Q: The target is translation initiation factor SUI1 from Nitratifractor, possibly just one domain of it: MFEIGAKIDAGWSSDNKQKKKSKSSEDALPPEKHTLKIRLEKRRGKWVTLCSPFRLPREEKSRLLSSLKKELGCGGTFKEETLELQGKRSEELRQALKQRGFSKTN

The starting binder is a nanobody: QVQLVESGGGLVQAGGSLRLSCAASGRTYSINAMAWFRQAPGKEREFVAAVTSLGNTNYADSVKGRFTISRDNAKNTVFLQMNSLKPEDTAVYYCAAELFRLLSSAESDYAYWGQGTQVTVSS

Modelled complex:
Amino acid sequence: MFEIGAKIDAGWSSDNKQKKKSKSSEDALPPEKHTLKIRLEKRRGKWVTLCSPFRLPREEKSRLLSSLKKELGCGGTFKEETLELQGKRSEELRQALKQRGFSKTN
Amino acid sequence: QVQLVESGGGLVQAGGSLRLSCAASGRTYSINAMAWFRQAPGKEREFVAAVTSLGNTNYADSVKGRFTISRDNAKNTVFLQMNSLKPEDTAVYYCAAELFRLLSSAESDYAYWGQGTQVTVSS
């Protein structure tokens, strides 16, 4: 079993997955410090609700996405710092984000 | 990334009261739901109470009217005030938390768990 932990200076023998995991979380903002913009796009005749920019670690983006998809009953994804949800869901998304501490939205 | 530590368990006589605390540390600012579960010897772990960051609560029927869950968002601490304790309340009480999930009584909805604190109610 490979050691789990800091190995920034380790050789490149087998386990370089460490480099990207630890530092991005410290660039994150608390939910209430986010200023989010929600907008709609029509793509190939279908509506998509977009929200950005999120400043969260990848793990927290994944948990947020899973929670929102379950609550709103829709598909969606995160692309970098942008949340994308199927459908016209601006007000639903705004309220769901507010309940999760994201109080500053357009 | 989130650690939970329970305290306040102990031995108490039937009819008595006890207050449990659970402090969260680490990346706590995204925690939305916090809950208490309990497990008596030889039984499945069961839901006791949950609270969201906005103060919405839910209780198991067996504790309604006797237990009160509350929360201090500034300290990321959840409390369980247990009144009118019965021997049937004897269990290990576990604190649980999840980041962005709303109120839930299902233990599979909570990703983070404490080690538990023993509550023993003697007759």
């Amino acid at each position: 079993m490979f050691e789990i932990g800091a190995k920034i200076d380790a050789g490149w023998s087998s386990d370089n997955k460490q480099k990207k995991k630890s530092k991005s979380s410290e660039d994150a903002l608390p939910p209430e410090k986010h200023t989010l913009k929600i907008r709609l796009e029509k793509r190939r005749g279908k509506w998509v609700t977009l929200c950005s920019p999120f400043r969260l670690p990848r793990e927290e983006k994944s948990r947020l996405l899973s929670s929102l998809k379950k609550e709103l009953g829709c598909g969606g994804t995160f692309k970098e710092e942008t949340l994308e949800l199927q459908g016209k869901r601006s007000e639903e998304l705004r309220q769901a984000l507010k309940q999760r501490g994201f109080s500053k939205t357009n | 990334q989130v650690q939970l530590v329970e305290s306040g368990g102990g031995l108490v006589q039937a009819g008595g009261s006890l207050r449990l605390s659970c402090a969260a540390s680490g990346r706590t600012y995204s925690i939305n739901a916090m809950a208490w579960f309990r497990q008596a010897p030889g039984k499945e772990r069961e839901f006791v109470a949950a609270v969201t960051s906005l103060g919405n609560t839910n209780y198991a029927d067996s504790v309604k009217g006797r237990f009160t869950i509350s929360r201090d968002n500034a300290k990321n601490t959840v409390f369980l005030q247990m009144n009118s304790l019965k021997p049937e309340d004897t269990a290990v009480y576990y604190c649980a938390a999840e980041l962005f999930r709303l109120l839930s009584s299902a233990e599979s909805d909570y990703a983070y768990w404490g080690q538990g604190t023993q509550v023993t109610v003697s007759s």

Where do they meet?

A: Mostly along target helices. With each chain numbered sequentially, not by an antibody scheme, the binder's CDR3 sets F100 among target L56, E60, R63, L64, R100 and F102. Binder E98 and D109 form salt bridges with target R63 and K70, while R27 in CDR1 pairs with target E60. These structures and all effects on binding are computed, not measured, and reflect how a structure predictor rates the interface.

Q: What does Y29Q+F100I do?

A: It is expected to hurt. Binder Y29 in CDR1 rests against target L29 and P30, and F100 fills a largely nonpolar pocket. With both rings gone, the mutant cannot be placed reliably, and neither swap can be blamed alone.

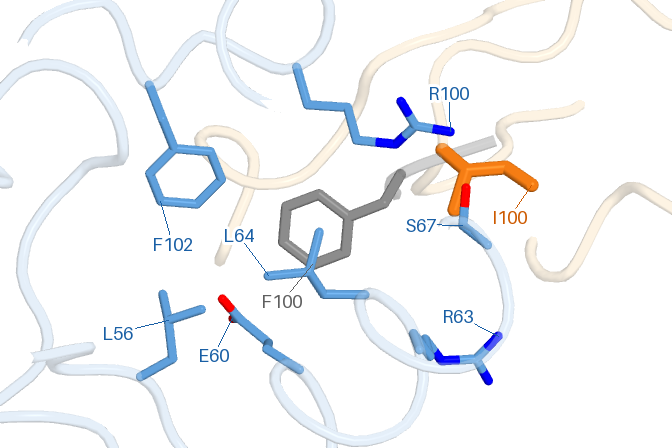
F100I laid onto the earlier pose near target L56, L64 and F102, with the old side chain gray, the new one orange and target residues blue. Only one of the repeated predictions is pictured each time, with dashes for its possible hydrogen bonds; the description keeps to bonds found in a majority of the models.

Q: And F100R?

A: A predicted loss, with no dependable pose. Arginine brings a positive charge to where phenylalanine meets target L56, L64 and F102, close to target R63 and R100. Both partial burial and repulsion could count against it.

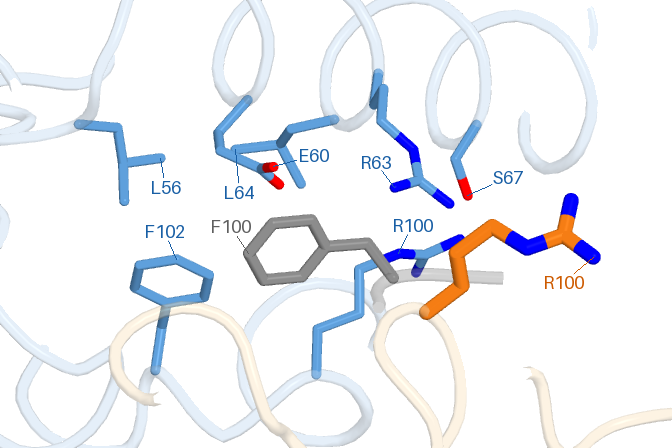
F100R among target L56, R63, L64, R100 and F102.

Q: How does L99W+F100L fare?

A: It is expected to hurt. Binder L99 lies against target E60 and R63, so this mutant adds bulk beside the pocket while shrinking the residue within it. Its placement is too uncertain to show which matters.

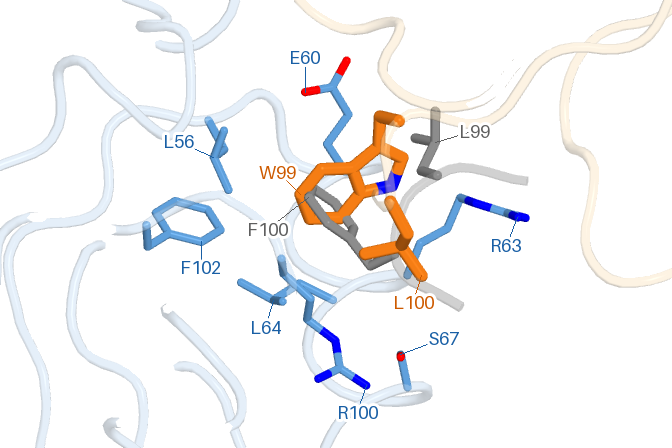
L99W+F100L with target E60, R63, L64 and F102.

Q: What about L54N, in CDR2?

A: No real change is predicted. Leucine only grazes target Q99, and the polar asparagine finds no lasting partner, so little seems to be at stake. L54 stays.

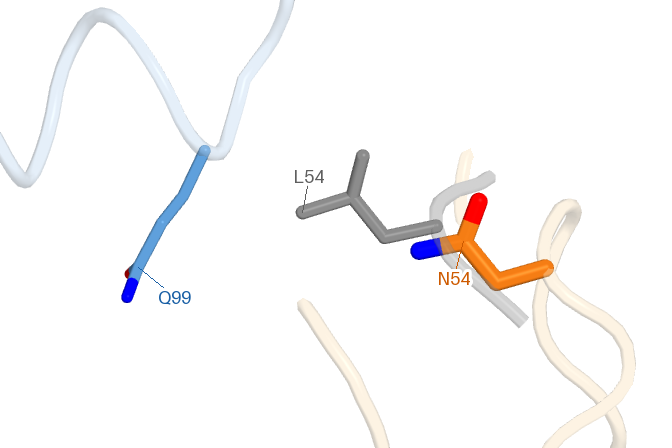
L54N beside target Q99.

Q: And L54I?

A: It is expected to be neutral. Isoleucine, equally nonpolar but differently branched, brushes target Q99 as leucine does. A hydrogen bond appears between binder Q1 and target E59 without evident benefit, and the swap is not kept.

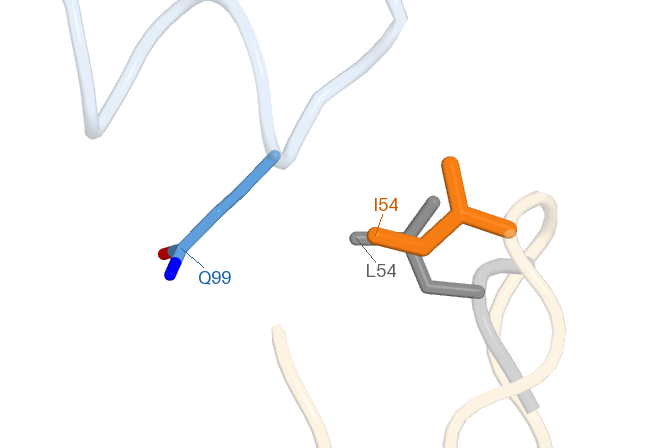
L54I beside target Q99.

Q: What happens with F100E?

A: A predicted loss. Phenylalanine's packing gives way to an uncertain pose. Since either charge fares poorly here, the pocket probably prefers a nonpolar occupant. The starting sequence remains the best design so far.

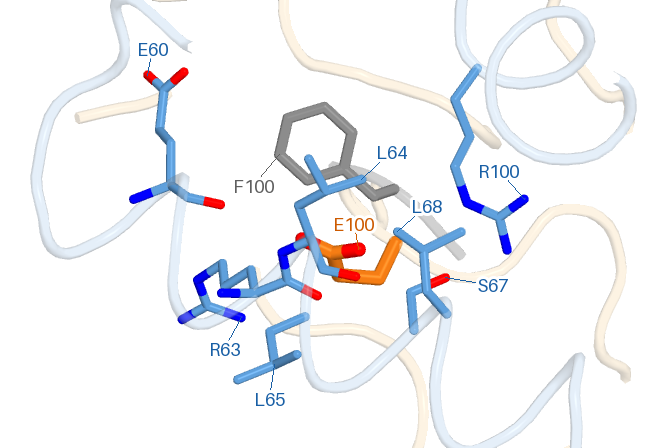
F100E laid onto the earlier pose, near target E60, R63, L64 and R100.

Q: What about R101G, in CDR3?

A: It is expected to help. Binder R101 sits near the like charge of target K70, whereas glycine merely brushes target S67. Relief of that repulsion is a likely reason, though a more flexible backbone may contribute. Binder N32 also gains a hydrogen bond to the backbone of target Q99, and binder L102 settles against target E71. R101G is carried forward.

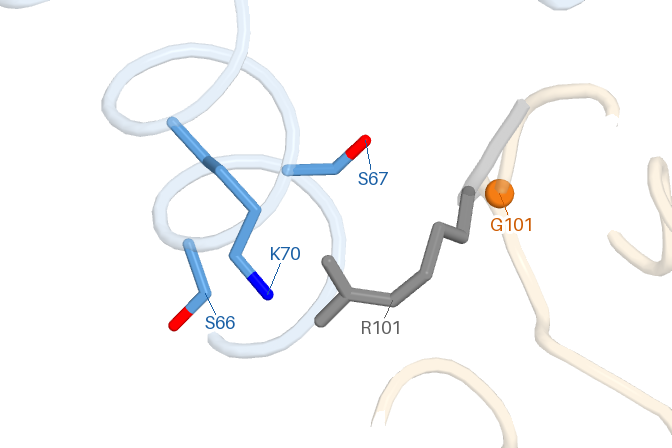
R101G with target S66, S67 and K70.

Q: What does F100L do on that background?

A: It brings a large predicted loss. Leucine is nonpolar but smaller than phenylalanine and may fill the pocket less well here, although there is no trustworthy pose to confirm that.

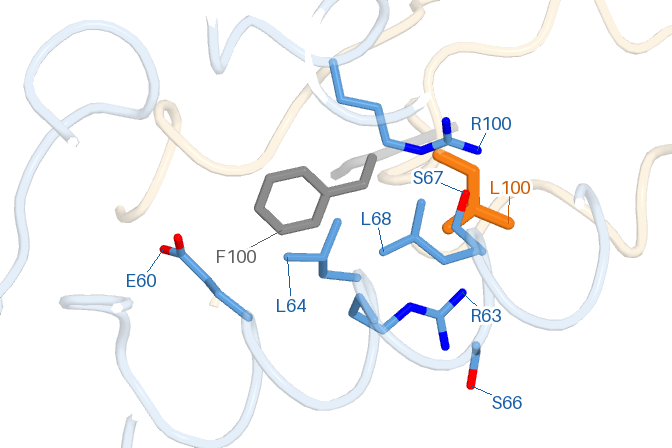
F100L laid onto the earlier pose, near target E60, R63, L64 and R100.

Q: And F100L+L102N?

A: A predicted gain, and both swaps join the best design so far. Binder L100 nestles against target L56, E60, L64 and F102, keeping the backbone hydrogen bond to target R100. At binder position 102, leucine's packing against target E71 and R100 becomes a hydrogen bond from asparagine to E71. Binder N56 also bonds to target Q99, while binder L99 leaves target E60. Since F100L alone fares badly, L102N makes the difference in this pair, perhaps by anchoring the loop. Its effect without F100L is unknown.

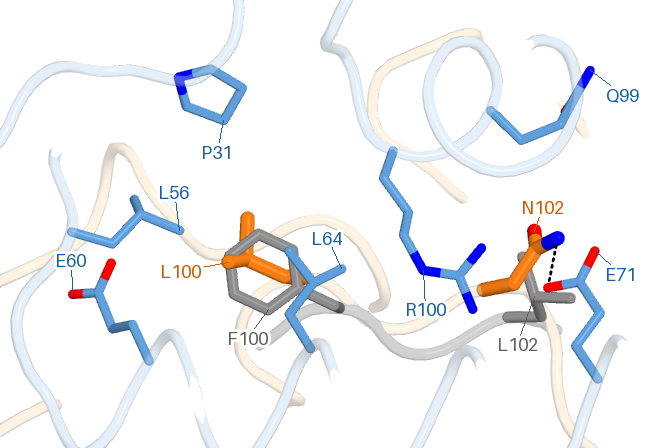
F100L+L102N with target L56, L64, E71 and R100.

Q: What about N32R, in CDR1?

A: It is expected to hurt badly. Asparagine bonds to the backbone of target Q99 and leans on target R100. Arginine may be too long for that spot and would bring like charges together, but the mutant has no reliable placement to inspect.

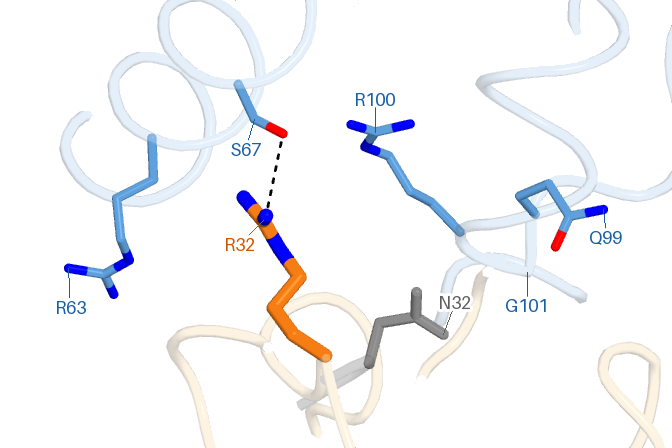
N32R near target Q99, R100 and G101.

Q: And A33L, next door?

A: This is expected to help, and it is kept. Neither side chain has a steady hold on the target, so the larger one may act by adjusting the binder's loops. Binder E98 and A111 gain packing against target R63, and binder L99 returns to target E60. Meanwhile, binder S30 and L100 lose touch with E60, and binder Y112 loses a hydrogen bond to target E59.

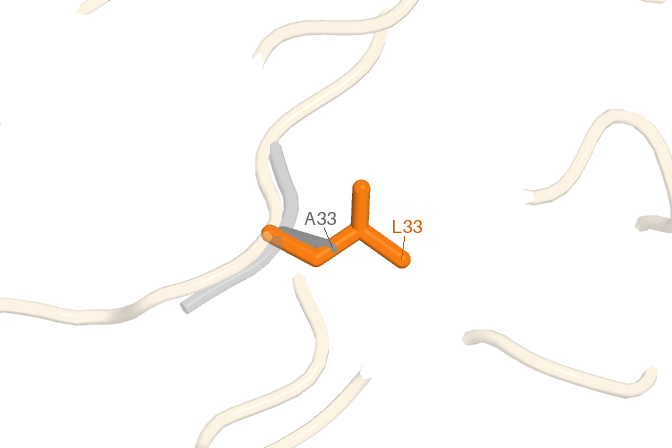
A33L, with no target residue close enough to draw.

Q: How does N32Q+N102V fare?

A: A predicted loss. The longer glutamine still leans on target R100 but misses the backbone of target Q99. Valine lies against both residues but cannot hydrogen-bond to target E71. Binder L54 and N56 also let go of Q99. The missing hydrogen bonds are a plausible cause, though the swaps cannot be separated.

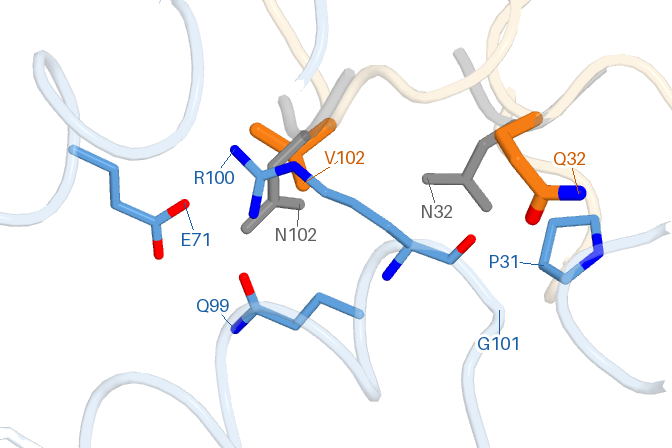
N32Q+N102V with target E71, Q99 and R100.

Q: What about N32Y+L99H?

A: It is expected to hurt considerably. A bulky ring replaces the small amide that reaches the backbone of target Q99, and a polar ring replaces the leucine against target E60. No convincing pose emerges, and either swap could be responsible.

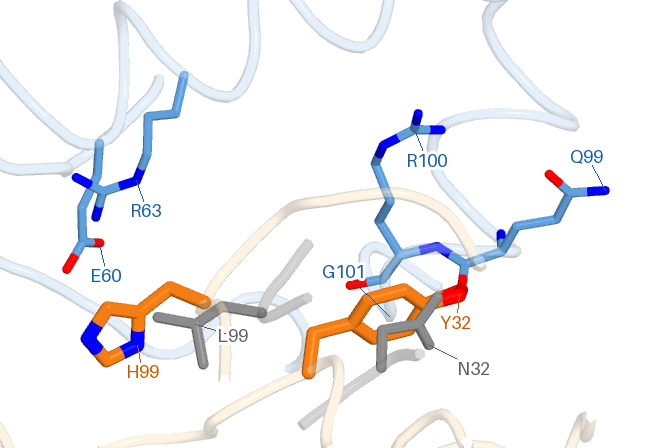
N32Y+L99H near target E60, R63, Q99 and R100.

Q: And N56K+N102R?

A: The predicted loss is large. In CDR2, lysine only skims target Q99 where asparagine makes a hydrogen bond, and binder L54 loses its packing there. The new arginine forms a salt bridge with target E71 but also presses against the positive target R100, which may offset the attraction.

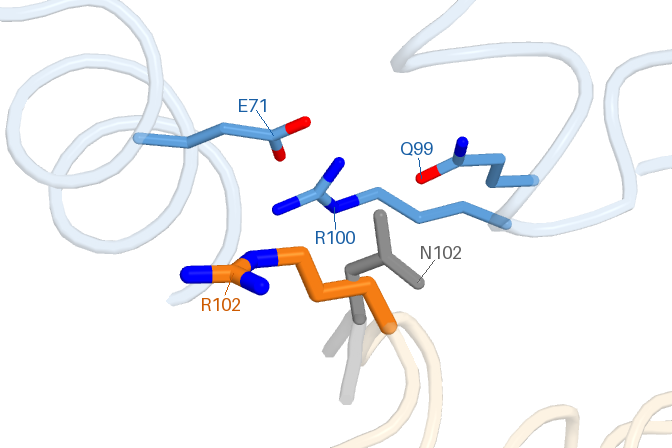
N102R with target E71, Q99 and R100.

Q: What does Y29F do?

A: Predicted binding is about the same. Either ring rests on target P30, suggesting that the hydroxyl adds little here. Binder Y29 stays.

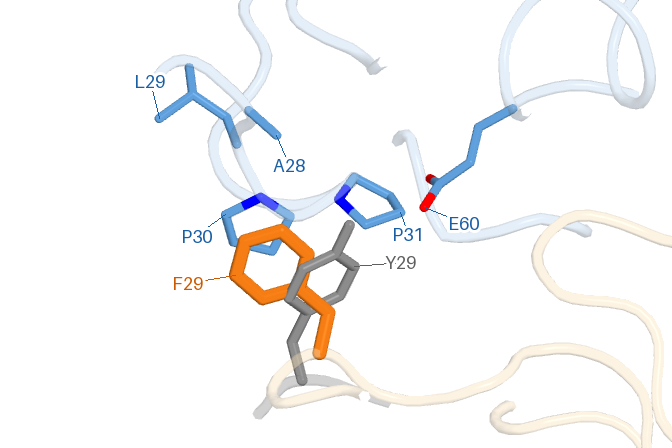
Y29F beside target A28, L29 and P30.

Q: What about N102K+Y110W?

A: A large predicted loss. Lysine trades the hydrogen bond to target E71 for a salt bridge. Further along CDR3, tyrosine grazes target R63, while tryptophan finds no stable contact. CDR1 picks up contacts, but binder L54 and N56 release target Q99, and binder E98 loses packing against R63. A new charge pair evidently need not improve the whole interface.

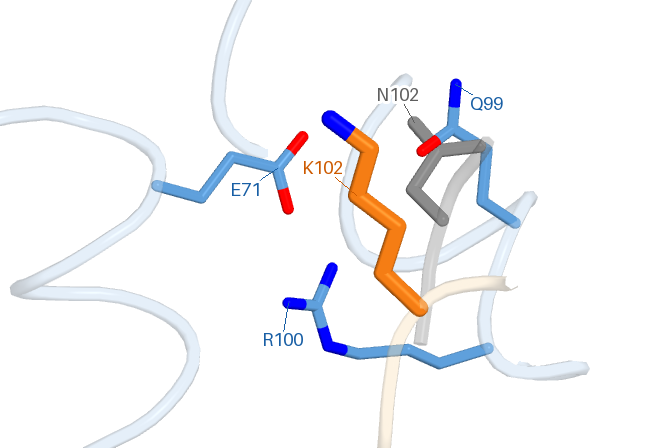
N102K with target E71, Q99 and R100.

Q: And Y29R?

A: It is expected to make little difference. The ring's contact with target P30 is exchanged for packing against target A28 and a salt bridge with target E60. The trade seems even, and the best design so far is unchanged.

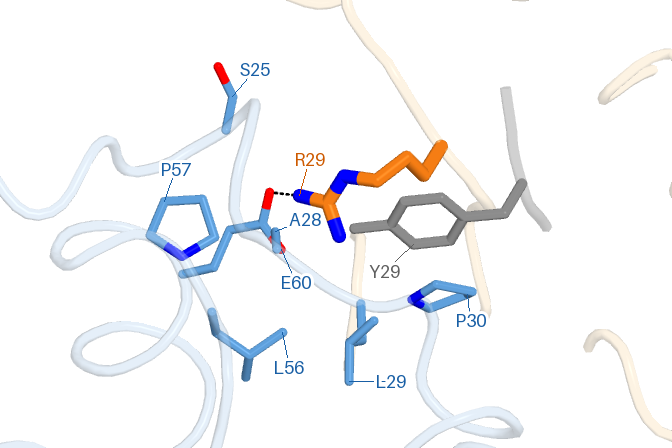
Y29R near target A28, P30 and E60.

Q: How does N102L+S108E fare?

A: It is expected to hurt a great deal. Leucine lies against target R100 and offers target E71 no hydrogen bond. Binder S108 only skims target R63 and K70, whereas the new glutamate and its neighbor D109 make backbone hydrogen bonds with R63. These apparently fail to compensate, as binder R27 also loses its salt bridge with target E60, and binder N56 its bond to target Q99.

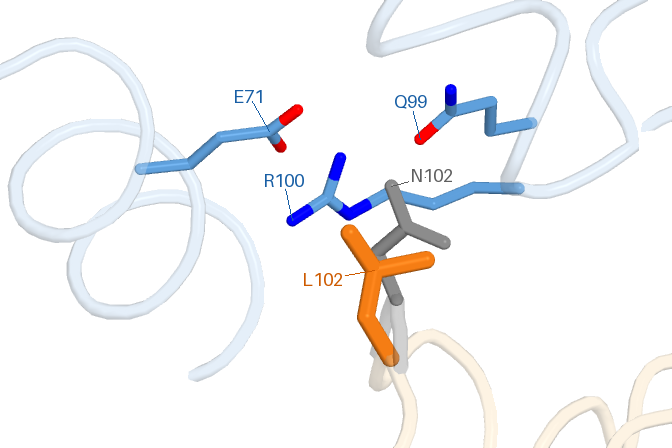
N102L with target E71, Q99 and R100.

Q: What about S30V, in CDR1?

A: A predicted gain, and the swap is kept. Neither serine nor valine holds a lasting contact with the target on this background, so the contacts do not explain it.

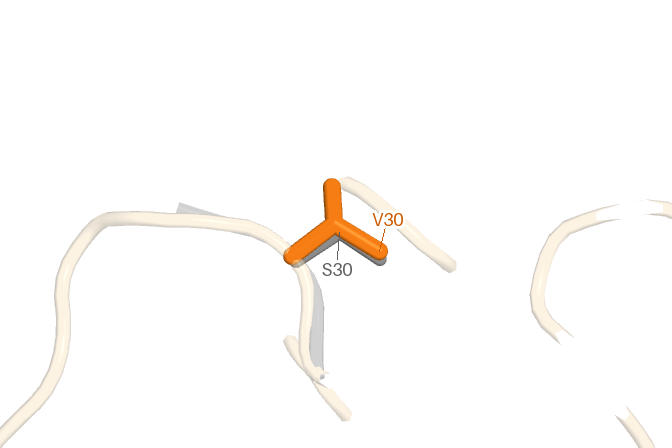
S30V with the old binder laid onto the new pose and no target residue close enough to draw.

Q: Which design is best overall?

A: The one carrying S30V+A33L+F100L+R101G+L102N, which has a confidently modelled interface and a large predicted gain over the start: QVQLVESGGGLVQAGGSLRLSCAASGRTYVINLMAWFRQAPGKEREFVAAVTSLGNTNYADSVKGRFTISRDNAKNTVFLQMNSLKPEDTAVYYCAAELLGNLSSAESDYAYWGQGTQVTVSS

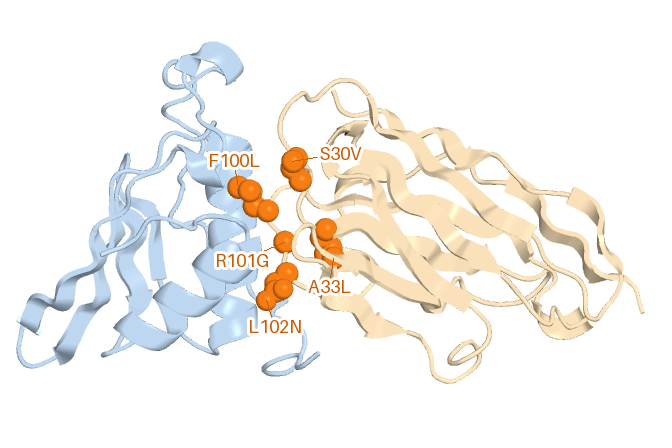
The final complex, with the target pale blue, the binder pale orange and the side chains that differ from the start as orange spheres.

Q: What does this target want from a binder?

A: The predictions favor a nonpolar anchor surrounded by short polar side chains. Binder position 100 fills the pocket of target L56, L64 and F102, with leucine favored only alongside binder N102. That asparagine bonds to target E71, while binder N32 and N56 bond to target Q99, with binder L54 packed alongside. Binder R27, E98 and D109 complement the charges of target E60, R63 and K70, and binder L99 and A111 add packing. Glycine is preferred to arginine at binder position 101, and binder V30 and L33 are expected to help without steady contact. Binder position 29 tolerates phenylalanine or arginine.

The predictions argue against a charge at binder position 100, a positive side chain beside target K70, and larger residues at binder position 32. They also favor keeping binder N102 over nonpolar or long positive replacements, although each of those mutants carries a second swap and also loses the hydrogen bond from binder N56 to target Q99.